An arginine on a helix of the target, the coenzyme PQQ biosynthesis protein PqqD from Chthonomonas, offers a binder both a positive charge and a long side chain to lean on. Beside it lie strands bearing hydrophobic side chains and backbone groups available for pairing. All structures and binding outcomes described here are computed predictions, not measurements.

Target sequence: MSSNSLPLNAIPILSSYARLQQDRVTGKMVLVYPEGVLLLNETASAVLKLCDGYTDLATICSKLCEQYSASAESLIADVQAYLHRLHQRNLIIFEDEPPSSDQNRQ

Starting design, an 87-residue minibinder: GFNIEVENLKEGKAFYIKVKKDGSPKPEETLKKLVEKIKSAKEPVVIIVEGETDEEAEEAFRLVKRILSENLSKNVLKAVKIYIELP

Predicted structure:
Amino acid sequence: MSSNSLPLNAIPILSSYARLQQDRVTGKMVLVYPEGVLLLNETASAVLKLCDGYTDLATICSKLCEQYSASAESLIADVQAYLHRLHQRNLIIFEDEPPSSDQNRQ
Amino acid sequence: GFNIEVENLKEGKAFYIKVKKDGSPKPEETLKKLVEKIKSAKEPVVIIVEGETDEEAEEAFRLVKRILSENLSKNVLKAVKIYIELP
């Protein structure tokens, strides 16, 4: 891996122990996990809603560019940094992670 | 130490709890004062915990949650929302 940048063909998915919720009383979007509950701004929410294991980073960024007036390069970098930060905390995994070489296909 | 700021919402109050690096008094003492403010509130309460790093914010979140759970009834605690806001 060069430079810590996530490849644009990476496909992010929320870890199985994290989930998105909208607080019914406050209307705020949050990410719930065992160590806490993260308050999400509008951009973070939009990114995480697309972390479904089927949408690659290029497509996520393309959809977000339609919603925001930032340059594509700036938006891509922000999304890459954000997802990398969440991946370091095990809140995001990537679908293309290779399976174990001893895959149990019995 | 913790620094607590209060913002009045349309329906309720938000307490913003920021972690300080300095040698302030134990954060538990400050959080017990927060407990008293929550007990006297007649309205919904939102607690937003911040730190300078993700790890500090998560540690502060756990401490806030522990102190509130030890000092508030379950009914009052259910009405309190506690969030982490990352830097």

The binder's fourth strand pairs with the target through backbone hydrogen bonds from Ile84 to target Val37 and Leu39. On the same strand, binder Lys81 and Tyr83 reach target Asp23. On the binder's second helix, Asp54 and Glu58 form salt bridges with that arginine, target Arg89.

Every mutation is in the binder. Each mutant is made from and compared with the reference, the best design so far, which is initially the starting design.

## Mutant 1: position 82

Does p.Ile82Asp improve or worsen predicted binding?

Result: It worsens it greatly. Ile82, on the binder's fourth strand, only grazes target Val37, yet the mutant has no reliable placement on the target. Aspartate is a poor strand former and costly to bury, so it may unsettle the pairing strand.

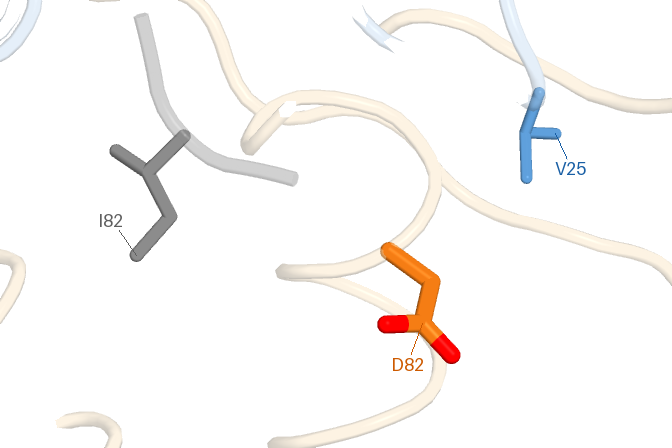
The p.Ile82Asp mutant is laid onto the reference pose near target Val25, with the old side chain gray, the new one orange and the target blue. Here and below, any dashes link polar atoms that lie close in one sampled model; a bond that most other predictions lack is treated as absent in the text.

## Mutant 2: position 61

Is p.Phe61Leu expected to retain, exceed or fall short of the reference's binding?

Result: It retains it, and the reference stands. Phe61, on the second helix, rests against target Gly36, whereas the smaller leucine only brushes target Tyr33, Glu35 and Gly36. Binder Lys65 gains a hydrogen bond to the backbone of target Glu35, while binder Asp54 loses its salt bridge to target Arg89. These changes may roughly cancel.

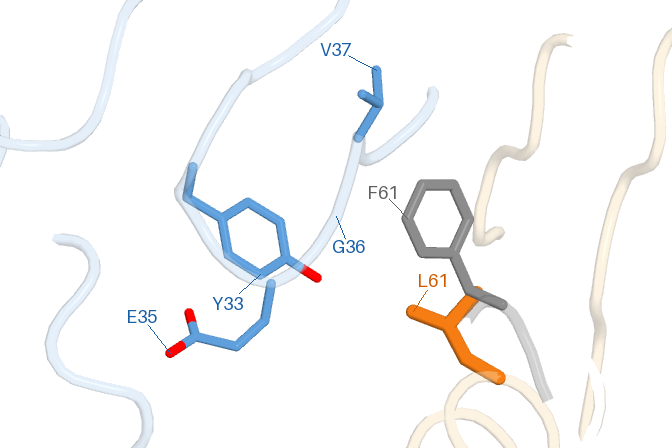
Mutation p.Phe61Leu is shown with target Tyr33, Glu35, Gly36 and Val37.

## Mutant 3: positions 54, 58 and 83

What is your verdict on p.Asp54Glu, p.Glu58Pro and p.Tyr83Arg: tighter, looser or the same?

Result: Far looser, by prediction. In the reference, both acids pair with target Arg89, and Tyr83 hydrogen bonds to target Asp23 and Thr26. The mutant finds no convincing bound arrangement. Proline may disrupt the helix, and arginine may suit the tyrosine's partly hydrophobic site poorly, but their effects cannot be separated.

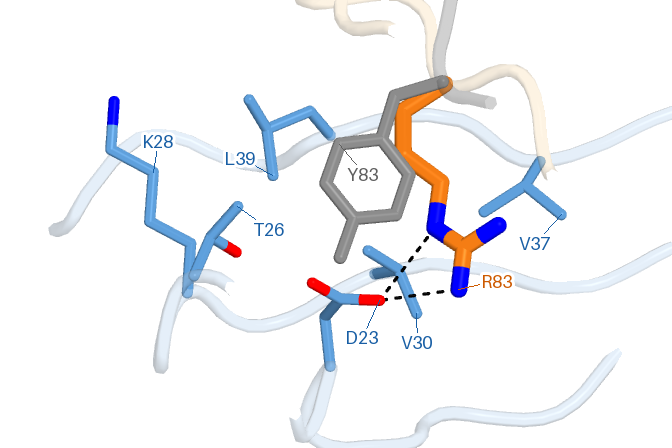
Mutation p.Tyr83Arg appears among target Asp23, Thr26, Lys28, Val30, Val37 and Leu39.

## Mutant 4: positions 54, 81 and 87

Do p.Asp54Ser, p.Lys81Phe and p.Pro87Met together help or harm predicted binding?

Result: They harm it severely, leaving the binder's position uncertain. Serine cannot make Asp54's salt bridges to target Arg85 and Arg89, nor phenylalanine Lys81's to target Asp23. Methionine replaces the terminal proline, whose backbone hydrogen bonds to target Arg85. Any of these changes could contribute.

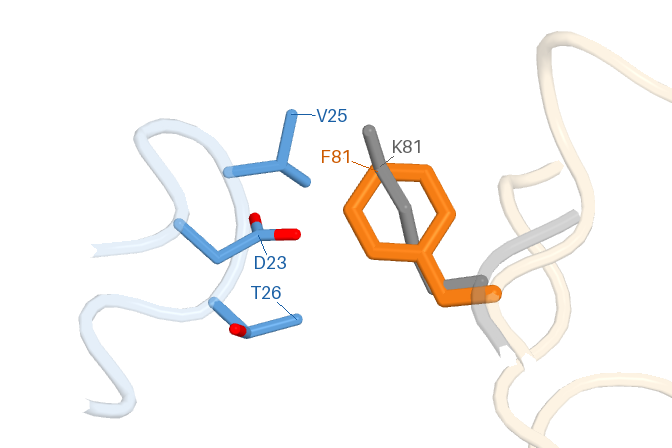
Mutation p.Lys81Phe is overlaid on the reference pose beside target Asp23, Val25 and Thr26.

## Mutant 5: positions 83, 84 and 86

Does a mutant with p.Tyr83Arg, p.Ile84Val and p.Leu86Ala match, beat or trail the reference?

Result: It trails far behind in modelled binding, with no dependable pose. In the reference, Tyr83 lies against target Val30, Val37 and Leu39, while binder Ile84 and Leu86 cover target Leu38. Each mutation removes hydrophobic surface from this stretch, a plausible shared cause.

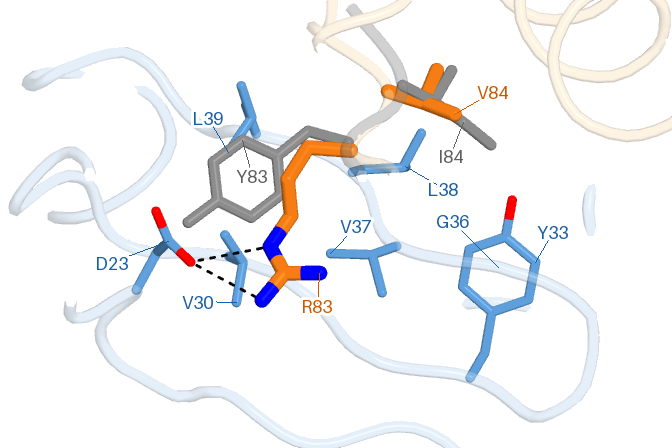
Mutations p.Tyr83Arg and p.Ile84Val are shown with target residues including Val30, Val37, Leu38 and Leu39.

## Mutant 6: position 81

Is binding tighter, looser or unchanged with p.Lys81Arg?

Result: It is predicted to be much tighter, and this mutant becomes the reference. On the fourth strand, arginine keeps lysine's salt bridge and packing with target Asp23 and also lies against target Val25. Its longer side chain and flat guanidinium group probably help by covering more of the target.

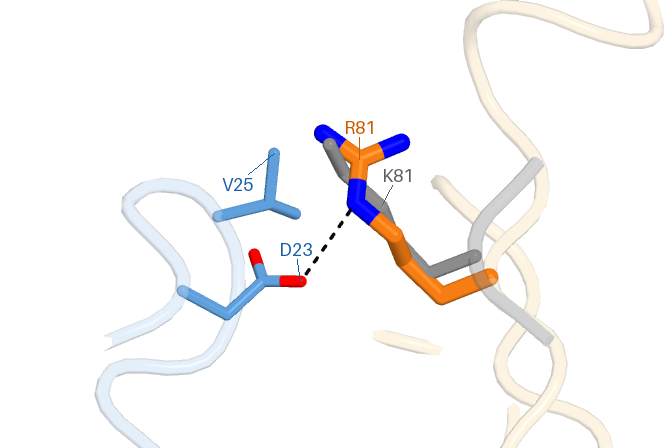
Mutation p.Lys81Arg is shown with target Asp23 and Val25.

## Mutant 7: position 31

Does p.Leu31Phe strengthen or weaken predicted binding?

Result: Neither; it looks neutral and is not kept. Neither side chain at this first-helix position makes lasting contact with the target, and the binder seems to accommodate the ring.

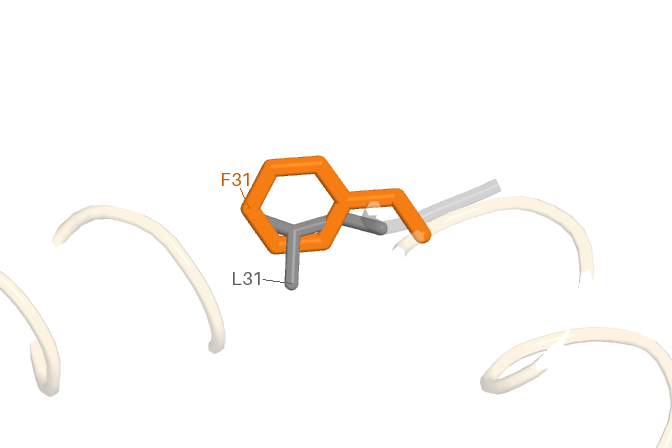
Mutation p.Leu31Phe has no target residue near enough to draw.

## Mutant 8: position 48

Does p.Ile48Trp retain, exceed or fall short of the reference's binding?

Result: It falls far short in the prediction. Ile48, on the third strand, hardly reaches target Leu39, and tryptophan does press against it. However, binder Glu58 loses its packing with target Tyr33, binder Arg62 its salt bridge to target Glu35, and binder Arg81 its packing with target Asp23. The bulky indole may gain its contact by displacing the surrounding interface.

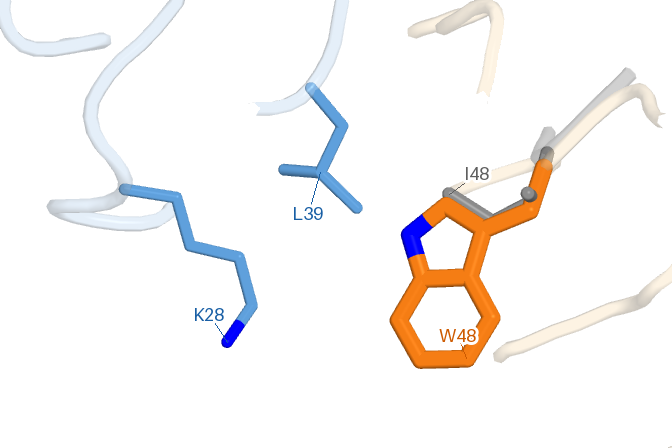
Mutation p.Ile48Trp appears beside target Lys28 and Leu39.

## Mutant 9: positions 16, 58 and 81

How would you judge p.Tyr16Arg, p.Glu58Trp and p.Arg81Tyr: tighter, looser or the same?

Result: Computed binding is about the same, so none is kept. On the second strand, Arg16 gives up tyrosine's faint contact with target Thr26 and Lys28. Trp58 lacks glutamate's hydrogen bond and salt bridge but lies against target Tyr33, Arg89 and Leu91. Tyr81 loses target Asp23 while still covering target Val25.

Elsewhere, binder Glu55 gains a salt bridge to target Arg89 and binder Arg62 loses its own to target Glu35, among other shifts. New contacts may offset those lost.

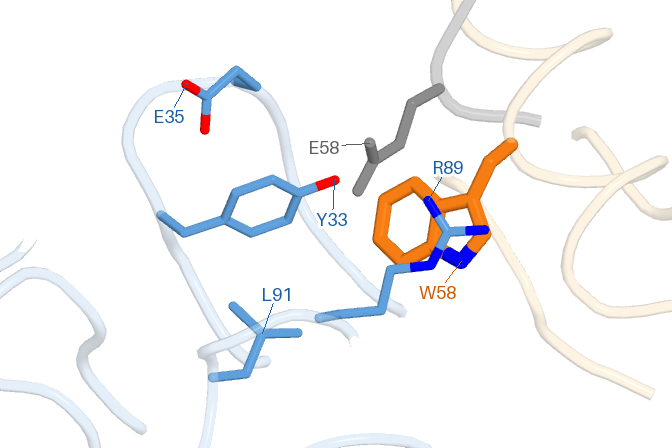
Mutation p.Glu58Trp is shown with target Tyr33, Glu35, Arg89 and Leu91.

## Mutant 10: position 46

Can you tell whether p.Val46Met improves or worsens predicted binding?

Result: It does neither, and the reference stays. Val46, on the third strand, skims target Thr26, while the longer methionine settles against target Thr26 and Lys28. Meanwhile, binder Tyr83 loses its packing with target Asp23, and binder Pro87 its hydrogen bond to target Arg85, perhaps cancelling the gain.

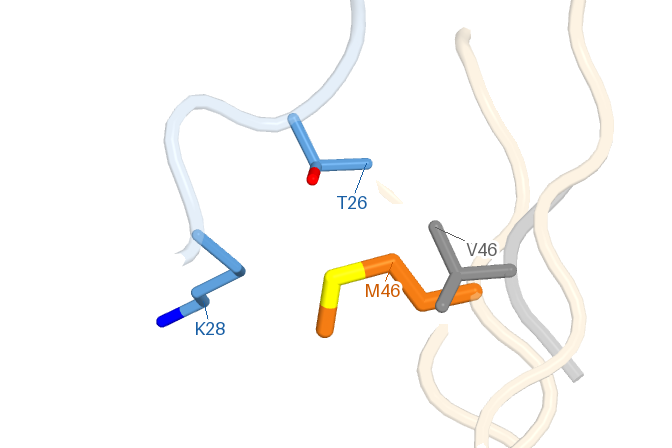
Mutation p.Val46Met appears beside target Thr26 and Lys28.

## Mutant 11: positions 43, 46 and 86

Do p.Glu43Asn, p.Val46Met and p.Leu86Met together match, exceed or fall below the reference?

Result: They exceed it in predicted binding and join Arg81 in the new reference. Loop position 43 has no stable target contact before or after, and Met46 again meets target Thr26 and Lys28. In the binder's terminal loop, Met86 keeps leucine's contacts with target Leu38 and Arg85 and extends to the target's helical Tyr82 and Leu86.

Flexible methionine reaching into this hydrophobic patch is an appealing explanation, since p.Val46Met alone is neutral. Still, its effect is not separated from that of Asn43 or of the combination.

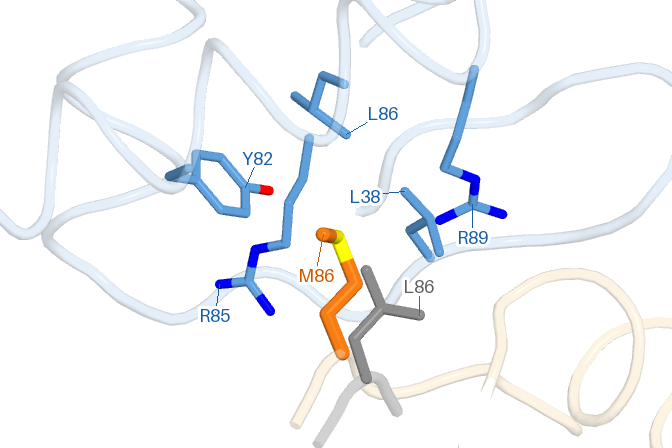
Mutation p.Leu86Met is shown with target Leu38, Tyr82, Arg85, Leu86 and Arg89.

## Mutant 12: position 58

Does p.Glu58Gln leave binding tighter, looser or the same?

Result: About the same, as modelled, and Glu58 stays. Glutamate pairs with target Arg89 but sits near the like charge of target Glu35. Glutamine gives up the salt bridge, keeps the hydrogen bond to target Tyr33 and adds another to the backbone of target Glu35. Binder Phe61 also slips off target Val37. Relief from repulsion may balance these losses.

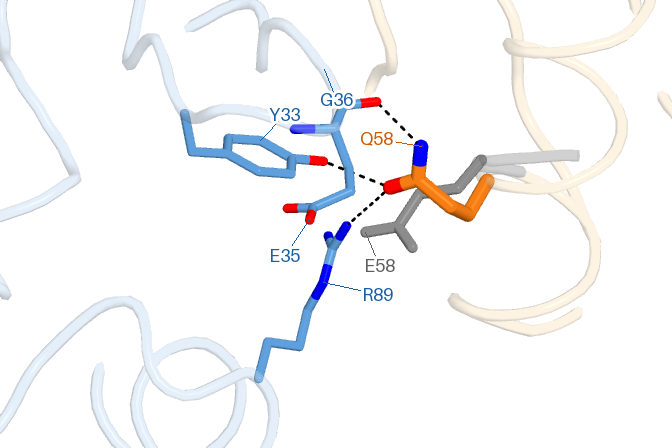
Mutation p.Glu58Gln appears among target Tyr33, Glu35, Gly36 and Arg89.

## Mutant 13: position 84

Does p.Ile84Met improve or worsen expected binding?

Result: It worsens it. The backbone hydrogen bonds to target Val37 and Leu39 survive, but the side chain leaves target Leu38 for target Tyr33 and Gly36, and binder Glu58 stops packing against that tyrosine. Branched isoleucine probably suits both the strand and target Leu38 better.

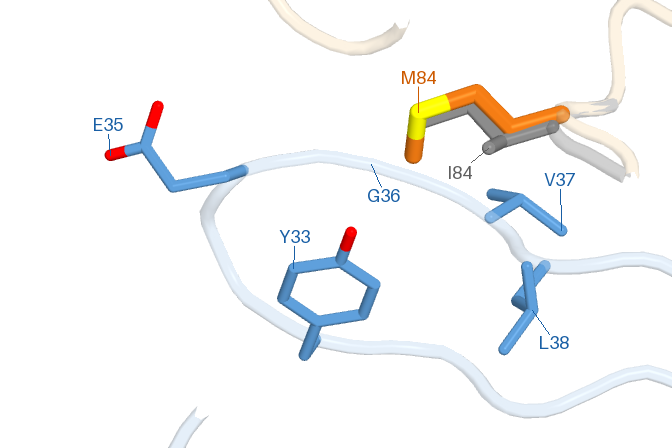
Mutation p.Ile84Met is shown with target Tyr33, Glu35, Gly36, Val37 and Leu38.

## Mutant 14: position 87

Does p.Pro87Ala equal, surpass or fall short of the reference?

Result: Its predicted binding falls short. Both residues hydrogen bond through their backbone to target Arg85, so the contacts do not explain the drop. Proline's ring may help by restraining the binder's end.

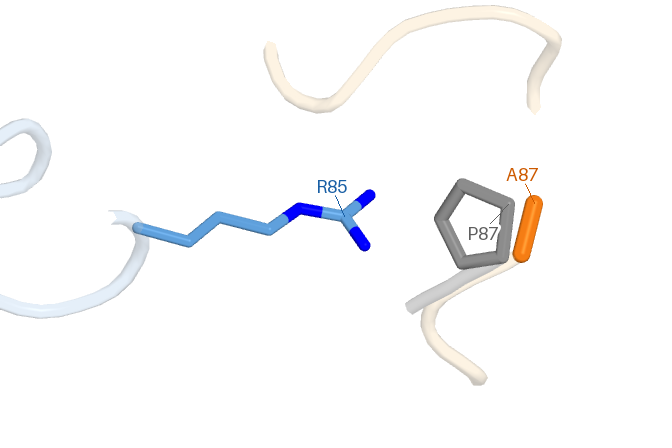
Mutation p.Pro87Ala appears beside target Arg85.

## Mutant 15: positions 14, 32 and 48

What is your call on p.Ala14Lys, p.Lys32Arg and p.Ile48Val: tighter, looser or the same?

Result: Much the same, by prediction, and none is carried forward. Binder positions 14, on the second strand, and 32, on the first helix, make no persistent target contact either way. Ile48 rests on target Leu39 in this reference, and the smaller valine still does, which may explain the tolerance. Binder Leu9 also picks up contact with target Thr26.

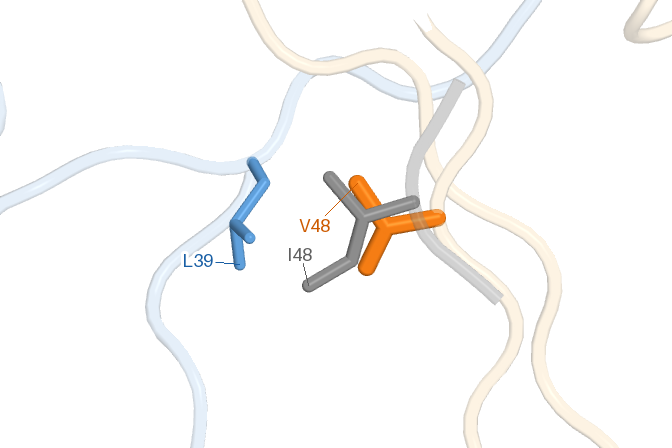
Mutation p.Ile48Val is shown with target Leu39.

## Mutant 16: positions 61, 83 and 87

Do p.Phe61Leu, p.Tyr83Leu and p.Pro87Phe raise or lower predicted affinity?

Result: They lower it sharply, and no trustworthy complex emerges. In the reference, Phe61 covers target Gly36 and Val37, and Pro87 meets target Arg85. Leucine at 83 lacks tyrosine's ring and the hydroxyl suited to target Asp23 and Thr26. Because p.Phe61Leu alone is neutral in the starting design, suspicion falls on the other mutations, though neither is isolated.

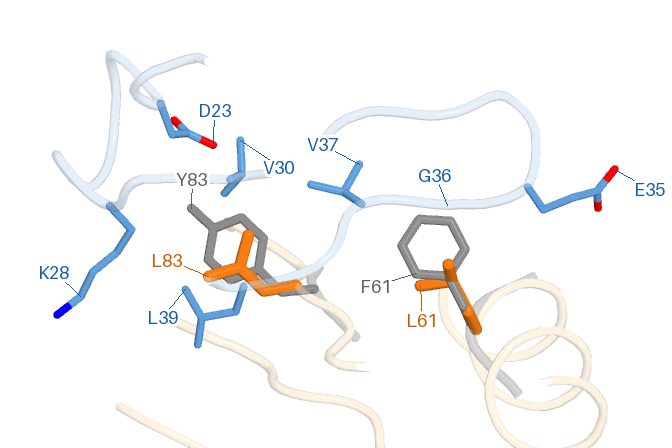
Mutations p.Tyr83Leu and p.Phe61Leu are laid onto the reference pose near target residues including Asp23, Gly36, Val37 and Leu39.

## Mutant 17: positions 61, 78 and 86

Does a mutant with p.Phe61Trp, p.Lys78Ile and p.Met86Phe retain, exceed or fall short of the reference's binding?

Result: It is predicted to fall far short and cannot be placed with confidence. Lys78, on the third helix, only brushes target Val25, whereas Phe61 sits against target Gly36 and Val37, and Met86 against target Leu38 and the neighbouring helix. Bulkier rings may overcrowd those sites, but the cause is unresolved.

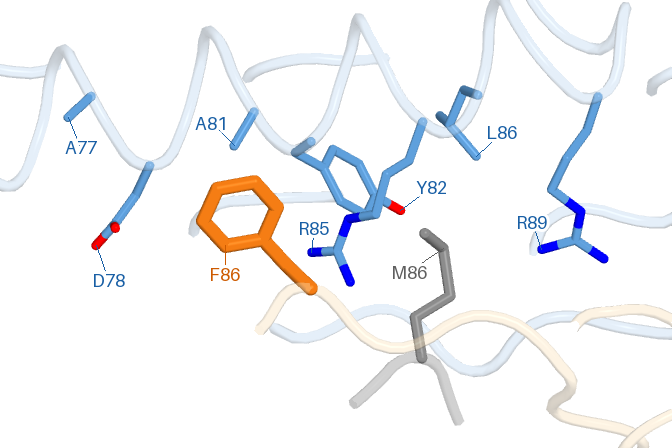
Mutation p.Met86Phe is overlaid on the reference pose near target residues including Tyr82, Arg85, Leu86 and Arg89.

## Mutant 18: position 54

Is binding with p.Asp54Glu tighter, looser or the same?

Result: It is computed to be about the same, and Asp54 stays. The longer glutamate still leans on target Arg89 but no longer forms the salt bridge, suggesting that this charge pair adds little by itself.

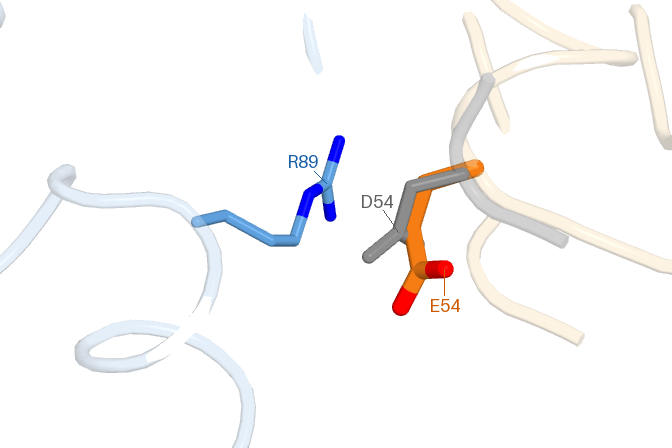
Mutation p.Asp54Glu appears beside target Arg89.

## What the target wants

The best design is mutant 11, carrying p.Glu43Asn, p.Val46Met, p.Lys81Arg and p.Leu86Met. It is predicted to bind far better than the start, with a confidently modelled interface.

Final sequence: GFNIEVENLKEGKAFYIKVKKDGSPKPEETLKKLVEKIKSAKNPVMIIVEGETDEEAEEAFRLVKRILSENLSKNVLKAVRIYIEMP

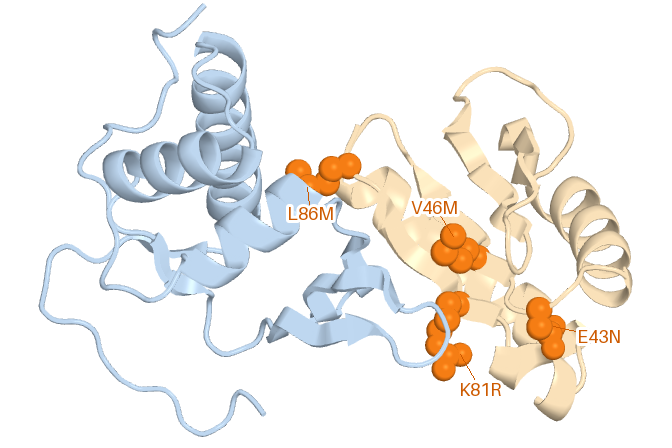
The final complex shows the target in pale blue and the binder in pale orange, with side chains that differ from the start as orange spheres.

The predictions favor an interface built around the binder's fourth strand and tail. Ile84 pairs its backbone with target Val37 and Leu39 and covers target Leu38, while Tyr83 combines hydrophobic packing with hydrogen bonds to target Asp23 and Thr26. At binder position 81, arginine gives the clearest single gain, apparently by reaching target Val25. Proline is preferred to alanine at 87, and methionines at 46 and 86 are favored in combination with Asn43.

The binder's second helix, facing target Tyr33, Glu35 and Arg89, is more forgiving: glutamate at 54, glutamine at 58 and leucine at 61 each leave predicted binding about level. Position 48 suits a modest aliphatic side chain against target Leu39.

The predictions argue against aspartate at binder position 82, tryptophan at 48 and methionine at 84. Every mutant that replaces Tyr83 also fares far worse, though always with other mutations present, so keeping that tyrosine is the safer choice.